The starting design is a 67-residue minibinder, with strands joined by loops, and the models find no dependable way to seat it on its target, a bacterial enamine/imine deaminase. All structures and binding effects described here are computed, and none has been checked by experiment.

The target's sequence is: MKNVKKINPESLKVPTRAYSQGVVISLGDAELMYVTGQLSQDVDGNVVAPNDTEAQTKVVFSRIEEVLKEGGMTMDNVVKIQIFIKNITESKLVSALRDEVFKNVKPVSTLVEVSGFIKEDCTIEIEATAYKAH

The starting design's sequence is: SNALDRFEVETPSGKVFVLELYPDTSNPKKPYVVFAGLKEKASPLPGMQVYQAKSKEDAIRKHKEKN

Here is the predicted structure of the unmutated complex.
């Protein structure tokens, strides 16, 4: 597909199924980037910090940053995030970490509780959308 | 914070990082996850590094080798 670049950093596990870690769409003088939902995983796909939402949130943001970097973006380009958590009682903890990461960016944000993730010991998943004008 | 340890590392490049160790029970060969951010930054991002380590000493060694 012309003007669509698929992004799969080798520092993360390269997907073997029908999805990409990120996609960059070129729109003339601007680029739009989608980052797939990230879980707390290492390069081999193993869960990092099982059931520890504070640690997992940090891992997830670090993984989003890696995908953005491979697509020529930074966290400052993030315009939207969606946050999925396993336990709504942890929403204040997660929101505080989000606020610290994005205090000068202020992306649109959704935070909702879900019944679970594809990895049992994960407690959070975040997807992101980024934009960069030239 | 559920960090097992939090300490500073000065690297050969002269940068000072704050490292936090968390347990990682899903990887018995490297039972710690390490979060590393520059001490001078108010936020760990951008540029926070995440990696696994066998021990505190292993984390320090790896960090100095890469930074």
């Amino acid at each position: 597909m012309k003007n669509v670049k698929k992004i799969n950093p080798e520092s993360l596990k390269v997907p073997t199924r029908a999805y990409s870690q990120g996609v960059v769409i070129s729109l003339g003088d601007a680029e739009l980037m989608y980052v797939t939902g990230q879980l707390s995983q290492d390069v081999d796909g193993n869960v990092v910090a099982p059931n520890d939402t504070e640690a997992q949130t940090k891992v997830v943001f670090s993984r989003i940053e890696e995908v953005l970097k491979e697509g020529g973006m930074t966290m400052d380009n993030v315009v939207k995030i969606q946050i999925f958590i396993k336990n709504i009682t942890e929403s204040k903890l997660v929101s505080a970490l989000r606020d610290e990461v994005f205090k000068n960016v202020k992306p649109v944000s959704t935070l909702v509780e879900v019944s679970g993730f594809i990895k049992e010991d994960c407690t959070i998943e975040i997807e992101a959308t980024a934009y960069k004008a030239h | 914070s559920n960090a097992l340890d939090r300490f500073e590392v000065e690297t050969p490049s002269g940068k000072v990082f704050v490292l936090e160790l968390y347990p990682d029970t899903s990887n018995p060969k490297k039972p710690y996850v390490v979060f590393a951010g520059l001490k001078e930054k108010a936020s760990p991002l951008p540029g926070m590094q995440v990696y696994q380590a066998k021990s505190k000493e292993d984390a320090i060694r790896k960090h100095k080798e890469k930074n």

Each variant is built on the working design, the best one so far, and compared with it.

## Position 5

What happens when D becomes E at position 5, in the binder's first strand? The predicted effect is positive, and this variant becomes the working design. E5 keeps the negative charge on a longer side chain but makes no lasting contact with the target, so the contacts do not explain the gain.

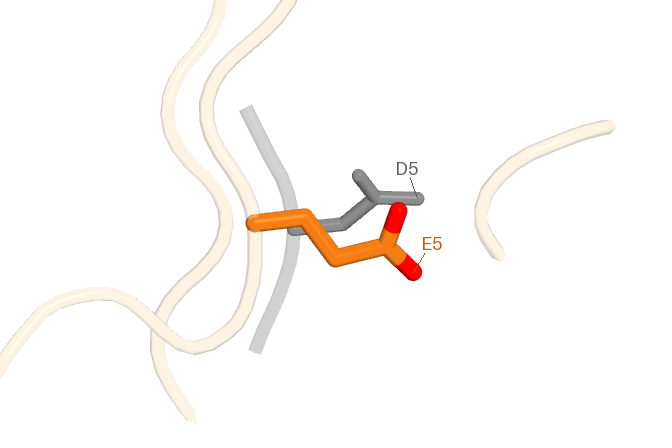
D to E at position 5, with no target residue near enough to draw; close-ups show the old side chain in gray, the new in orange and target residues in blue. In every panel, a dashed line is a polar contact in that particular model; the description keeps to bonds found in a majority of the models.

## Position 45

How does a binder loop take the substitution L to W at position 45? The predicted effect is large and positive, and W45 is carried forward. The leucine rests against target V101, while the tryptophan also reaches F61, S62 and E100. Its broad ring system probably covers more of this partly hydrophobic helical surface.

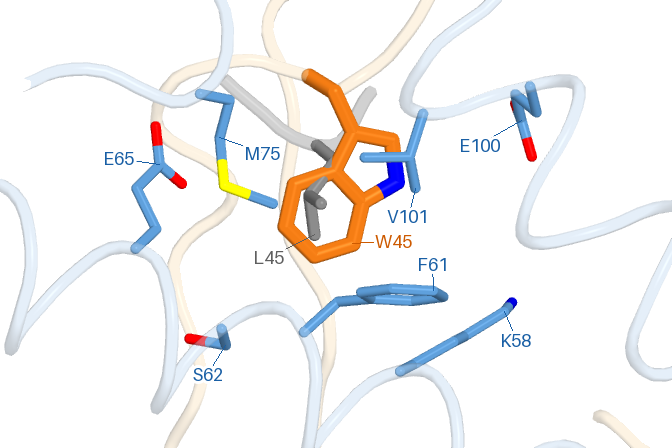
L to W at position 45, with target residues including F61, S62, E100 and V101.

## Positions 22 and 46

What follows from Y to Q at position 22, in the second strand, together with P to N at loop position 46? The predicted effect is strongly negative, and both are dropped. Binder Y22 lies against target E54 and A55 and hydrogen-bonds to E54 and K58, while P46 only grazes E65. The variant has no reliable placement. Losing the aromatic ring or the proline's rigidity could each be responsible.

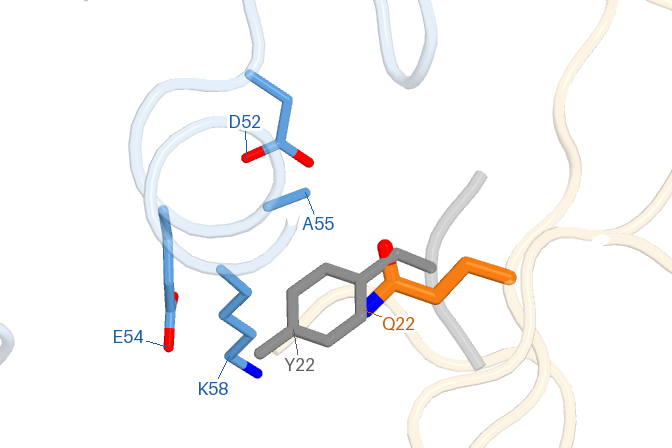
Y to Q at position 22, with target D52, E54, A55 and K58.

## Position 45 again

What about a smaller ring, W to F at position 45? The predicted effect is about neutral, and the working design keeps W45. Phenylalanine still meets target F61 and V101 but gives up S62 and E100. Binder S43 now touches and hydrogen-bonds to E100, which may make up the difference.

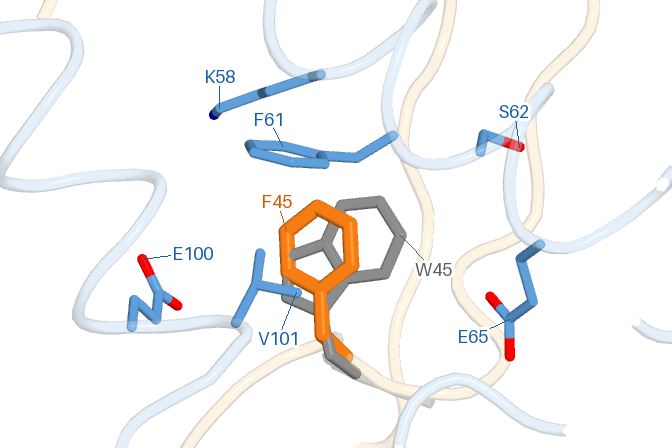
W to F at position 45, with target residues including F61, S62, E100 and V101.

## Position 3

Does A to L at position 3, in the opening loop, matter? It has a positive predicted effect and joins the working design. Neither side chain holds a contact with the target. However, binder N2 shifts its hydrogen bonding and packing from target E54 to D52, and binder Q52 gains a hydrogen bond to target D42. The benefit may therefore be indirect.

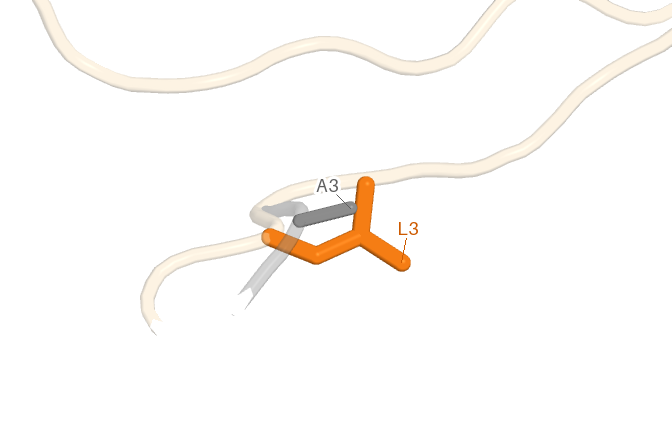
A to L at position 3, with no target residue close enough to draw.

## Positions 2 and 35

How does the design respond to N to R at loop position 2 plus F to Y at position 35, in the third strand? The predicted effect is large and negative, so neither stays. In the working design, N2 hydrogen-bonds to target D52 and F35 nestles against A55, K58 and V59. The variant no longer docks convincingly. Arginine may be too long, or the tyrosine hydroxyl may suit a largely nonpolar patch poorly.

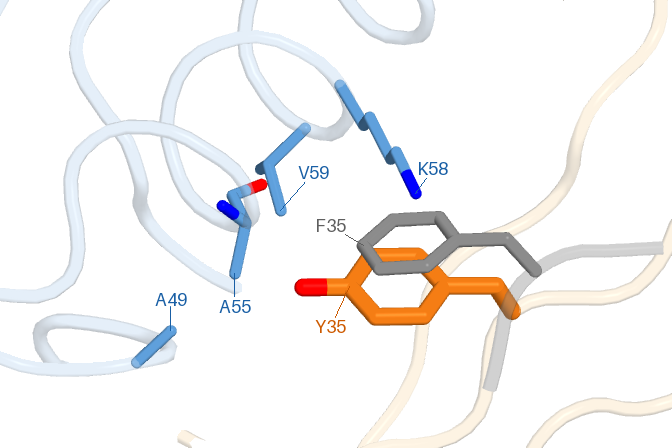
F to Y at position 35, with target A49, A55, K58 and V59.

## Positions 24 and 43

What do two loop substitutions do, D to L at position 24 and S to N at position 43? Their predicted effect is sharply negative, and they are discarded. Binder D24 touches target V48 and hydrogen-bonds to the backbone of A49, while S43 rests on E100. With both replaced, the binder's position becomes uncertain. Leucine's side chain cannot hydrogen-bond, a plausible cause, though N43 may contribute.

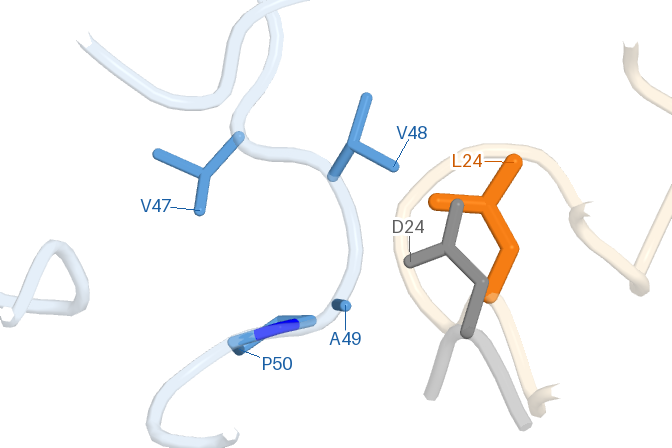
D to L at position 24, with target V47, V48, A49 and P50.

## Position 26

What comes of S to D at loop position 26? The predicted effect is close to neutral, and S26 remains. Both residues lie against target P50, but the aspartate loses serine's hydrogen bond to the backbone of V47 and sits near the like charge of target D121. These apparent drawbacks leave little mark on the outcome.

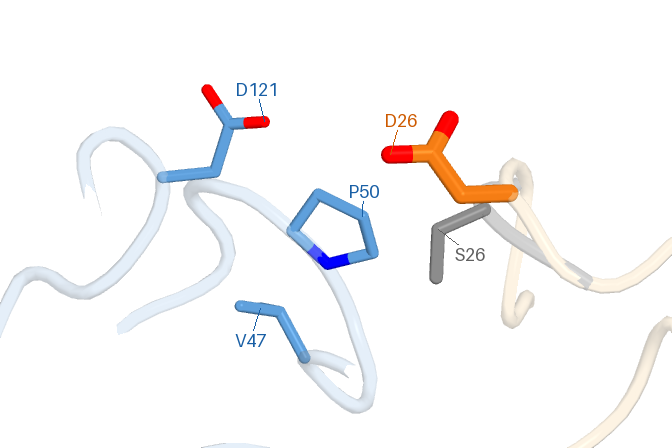
S to D at position 26, with target V47, P50 and D121.

## Positions 42 and 52

How does the binder fare with A to L at loop position 42 and Q to L at position 52, in the fourth strand? The predicted effect is again roughly neutral, and the pair is not adopted. Binder A42 brushes target K103, whereas L42 has no persistent contact. Binder L52 loses glutamine's hydrogen bond to target D42 but still touches that residue and adds V48, perhaps an even trade.

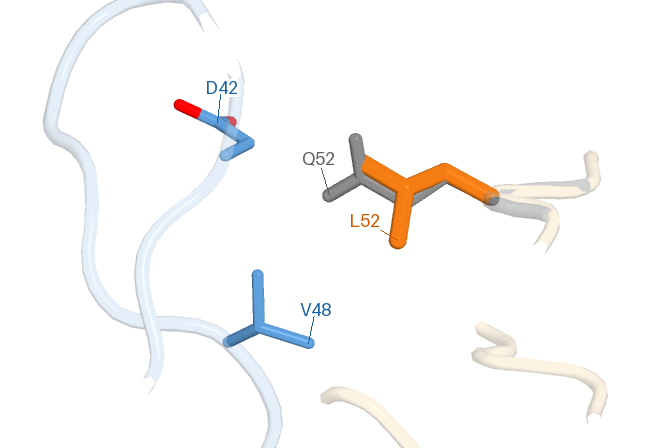
Q to L at binder position 52, with target D42 and V48.

## Position 1

What does S to K at position 1, the tip of the opening loop, bring? A negative predicted effect, so serine stays. S1 hydrogen-bonds to target E54, but lysine hardly reaches it despite the opposite charge. Binder Q52 also loses its hold on target D42. A short hydrogen-bond donor seems to fit here better than a long, flexible one.

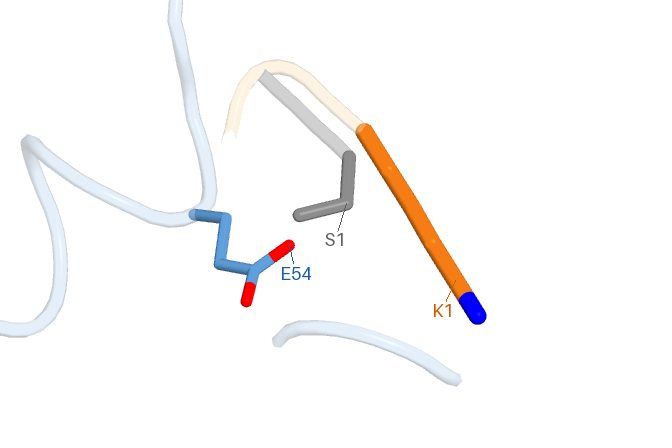
S to K at position 1, with target E54.

## Positions 35 and 43

What if F to W at position 35 accompanies S to N at position 43? The predicted effect is strongly negative, and the working design is unchanged. F35 lies on target A55, K58 and V59, and S43 on E100, but the variant finds no trustworthy pose. Tryptophan may crowd the helix, although N43 appears in an earlier unsuccessful pair too, so the cause stays open.

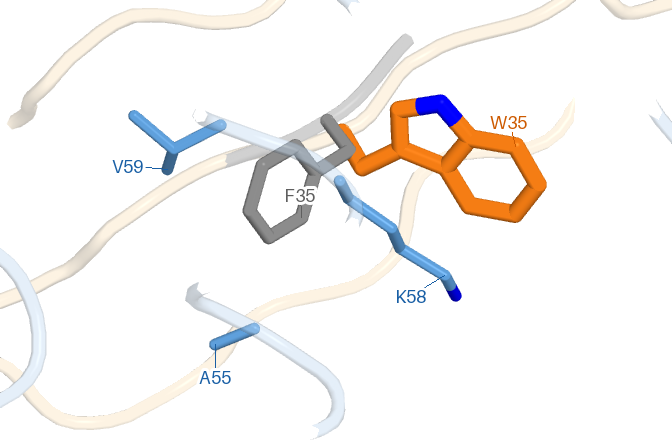
F to W at position 35, with target A55, K58 and V59.

## Position 48

How does M to W at loop position 48 turn out? The predicted effect is negative, and methionine is retained. Both side chains lean on target K58, so the added bulk brings no new partner. The contacts alone do not account for the decline.

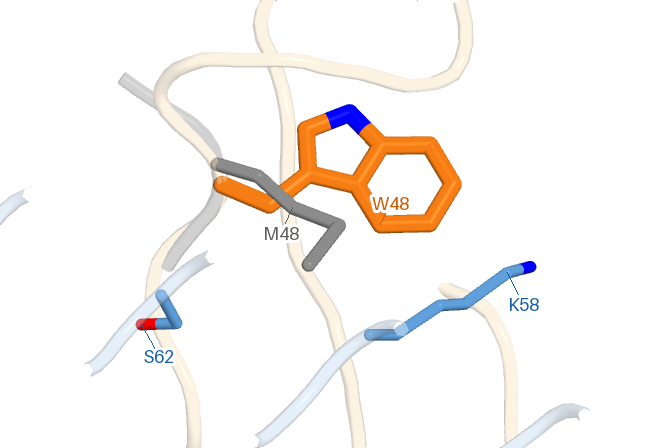
M to W at binder position 48, with target K58 and S62.

## Position 24 again

What does D to F at position 24 do by itself? Its predicted effect is large and negative, and D24 stays. The ring still touches target V48, but the hydrogen bond to the backbone of A49 disappears. Binder S26 also comes away from P50, and binder Q52 stops packing against target D42. Together with the leucine variant, this suggests that aspartate anchors the binder to the target's loop.

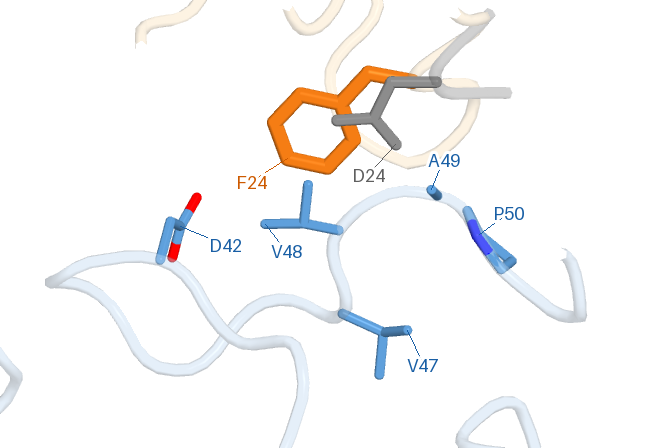
D to F at position 24, with target D42, V47, V48, A49 and P50.

## A short side chain at 48

And what of M to A at position 48? Here the predicted effect is strongly negative, and the substitution is rejected. Alanine loses target K58 and only skims S62 and E65. Binder V50 gains contact with S62, but W45 leaves E100 and Q52 leaves target D42. Removing most of the side chain appears to unsettle the wider interface.

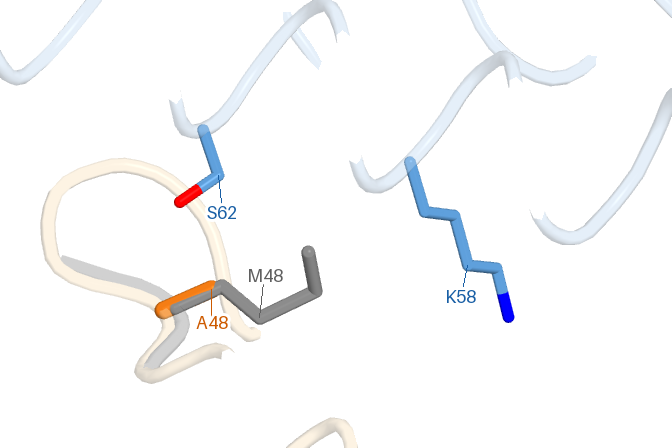
M to A at binder position 48, with target K58 and S62.

## Positions 23 and 35

What results from P to F at position 23, in the second strand, combined with F to Y at position 35? The predicted effect is heavily negative, and neither is kept. Binder P23 only grazes target A49, while F35 sits on A55, K58 and V59. The variant has no credible docking position. Y35 recurs from another unsuccessful pair, which makes it suspect, but replacing the proline could also disturb neighboring D24.

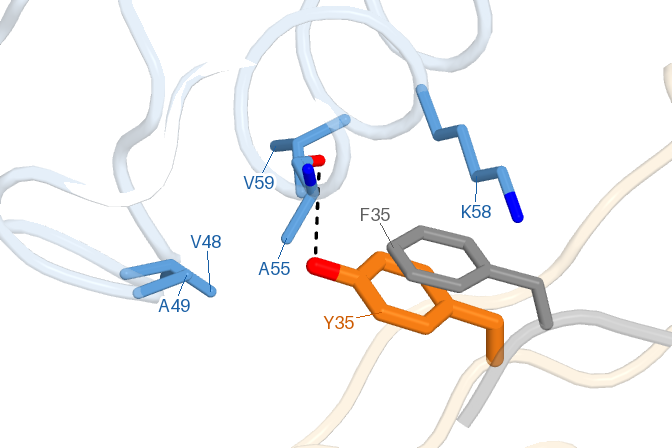
F to Y at position 35, with target V48, A49, A55, K58 and V59.

## A polar side chain at 48

How does M to Q at position 48 compare? The predicted effect is negative, so M48 remains. Glutamine swaps methionine's packing on target K58 for hydrogen bonds to that residue's backbone and to S62. At target E100, binder S43 gains a backbone hydrogen bond and P44 makes contact, while W45 withdraws. Across the substitutions tried, this position seems to favor a flexible, nonpolar side chain of moderate size.

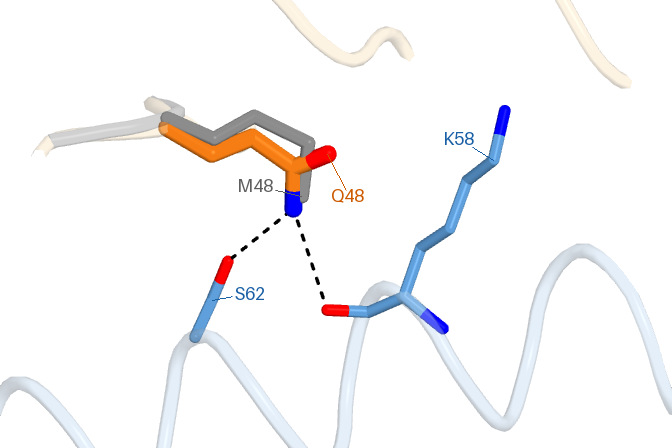
M to Q at binder position 48, with target K58 and S62.

## Positions 11 and 22

What happens with T to V at position 11, in the first strand, alongside Y to F at position 22? The predicted effect is positive, and both enter the working design. Position 11 has no regular target contact before or after. F22 keeps the packing on target E54 and A55 while shedding tyrosine's hydrogen bonds to E54 and K58. Those bonds appear dispensable, but neither substitution can be credited alone.

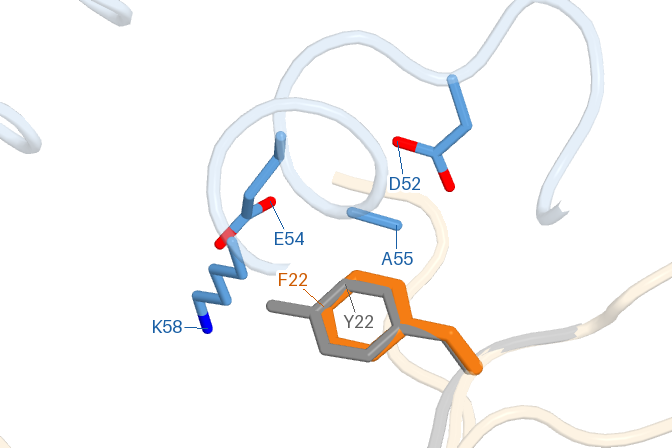
Y to F at position 22, with target D52, E54, A55 and K58.

## Position 1 again

How does S to P at position 1 affect the design? Negatively, in the prediction, and S1 is kept. Proline has no hydroxyl for the hydrogen bond to target E54, and it makes only glancing contact with D52 and E54. As with lysine, losing that bond is a likely reason.

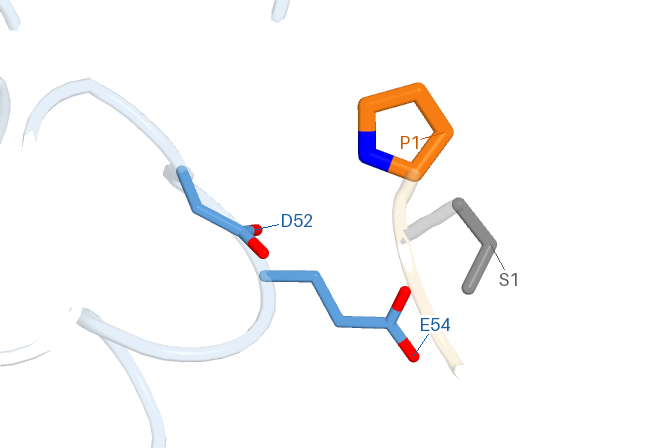
S to P at position 1, with target D52 and E54.

## Position 43

What does S to D at loop position 43 change? The predicted effect is negative, and serine stays. S43 by now only brushes target E100, and aspartate lightly touches E100 and K103. Placing one acid near another may be unfavorable, but such faint contacts explain little.

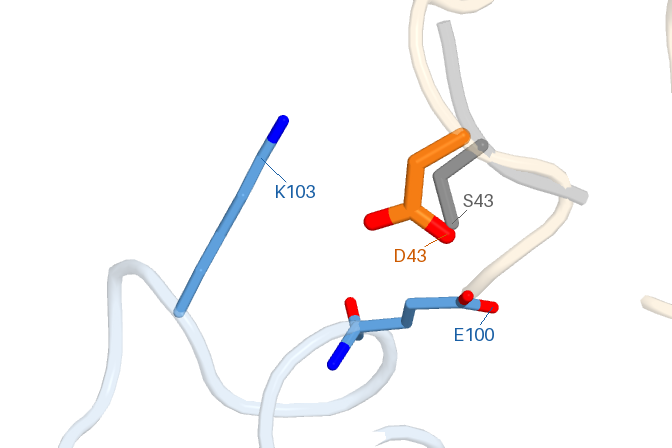
S to D at position 43, with target E100 and K103.

## The resulting design

The best design overall carries A to L at position 3, D to E at 5, T to V at 11, Y to F at 22 and L to W at 45. Its predicted gain over the start is large, and its interface is modeled with confidence.

Its sequence is: SNLLERFEVEVPSGKVFVLELFPDTSNPKKPYVVFAGLKEKASPWPGMQVYQAKSKEDAIRKHKEKN

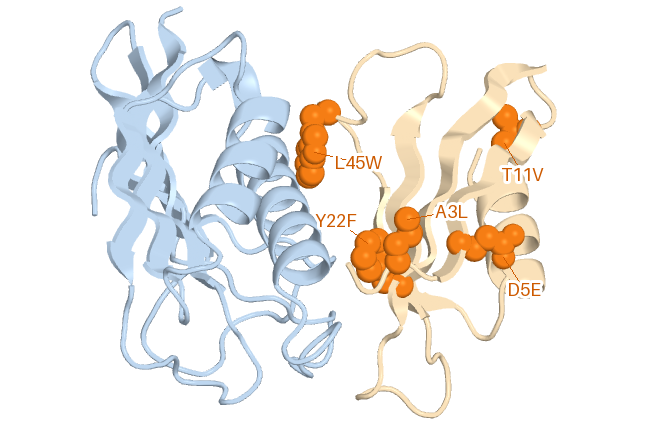
The whole final complex, with the target in pale blue, the binder in pale orange and side chains that differ from the start as orange spheres.

On the target's helices, the predictions favor nonpolar packing. Binder position 45 wants an aromatic ring: tryptophan covers target F61, S62 and V101, and phenylalanine does about as well. Binder F22 lies on target E54 and A55, F35 on A55, K58 and V59, and M48 on K58. Around these, binder E20 forms a salt bridge with K58, the backbone of G47 hydrogen-bonds to E65, and P44 rests on E100, though none of these three is varied alone.

Along the target's loop and the start of the adjoining helix, the predictions favor short polar side chains. Binder D24 hydrogen-bonds to the backbone of target A49, S1 to E54, and N2 to D52. Binder S26 reaches the backbone of V47, although aspartate is tolerated in its place, and V33 adds packing on V48.

The models disfavor a hydrophobic replacement for D24, lysine or proline at position 1, aspartate at 43, and alanine, glutamine or tryptophan at 48. Larger rings at 35, glutamine at 22 and asparagine at 43 also call for caution, though they appear only in pairs. What the predictions favor most is aromatic coverage of the helices, with compact hydrogen-bonding residues holding the loop beside them.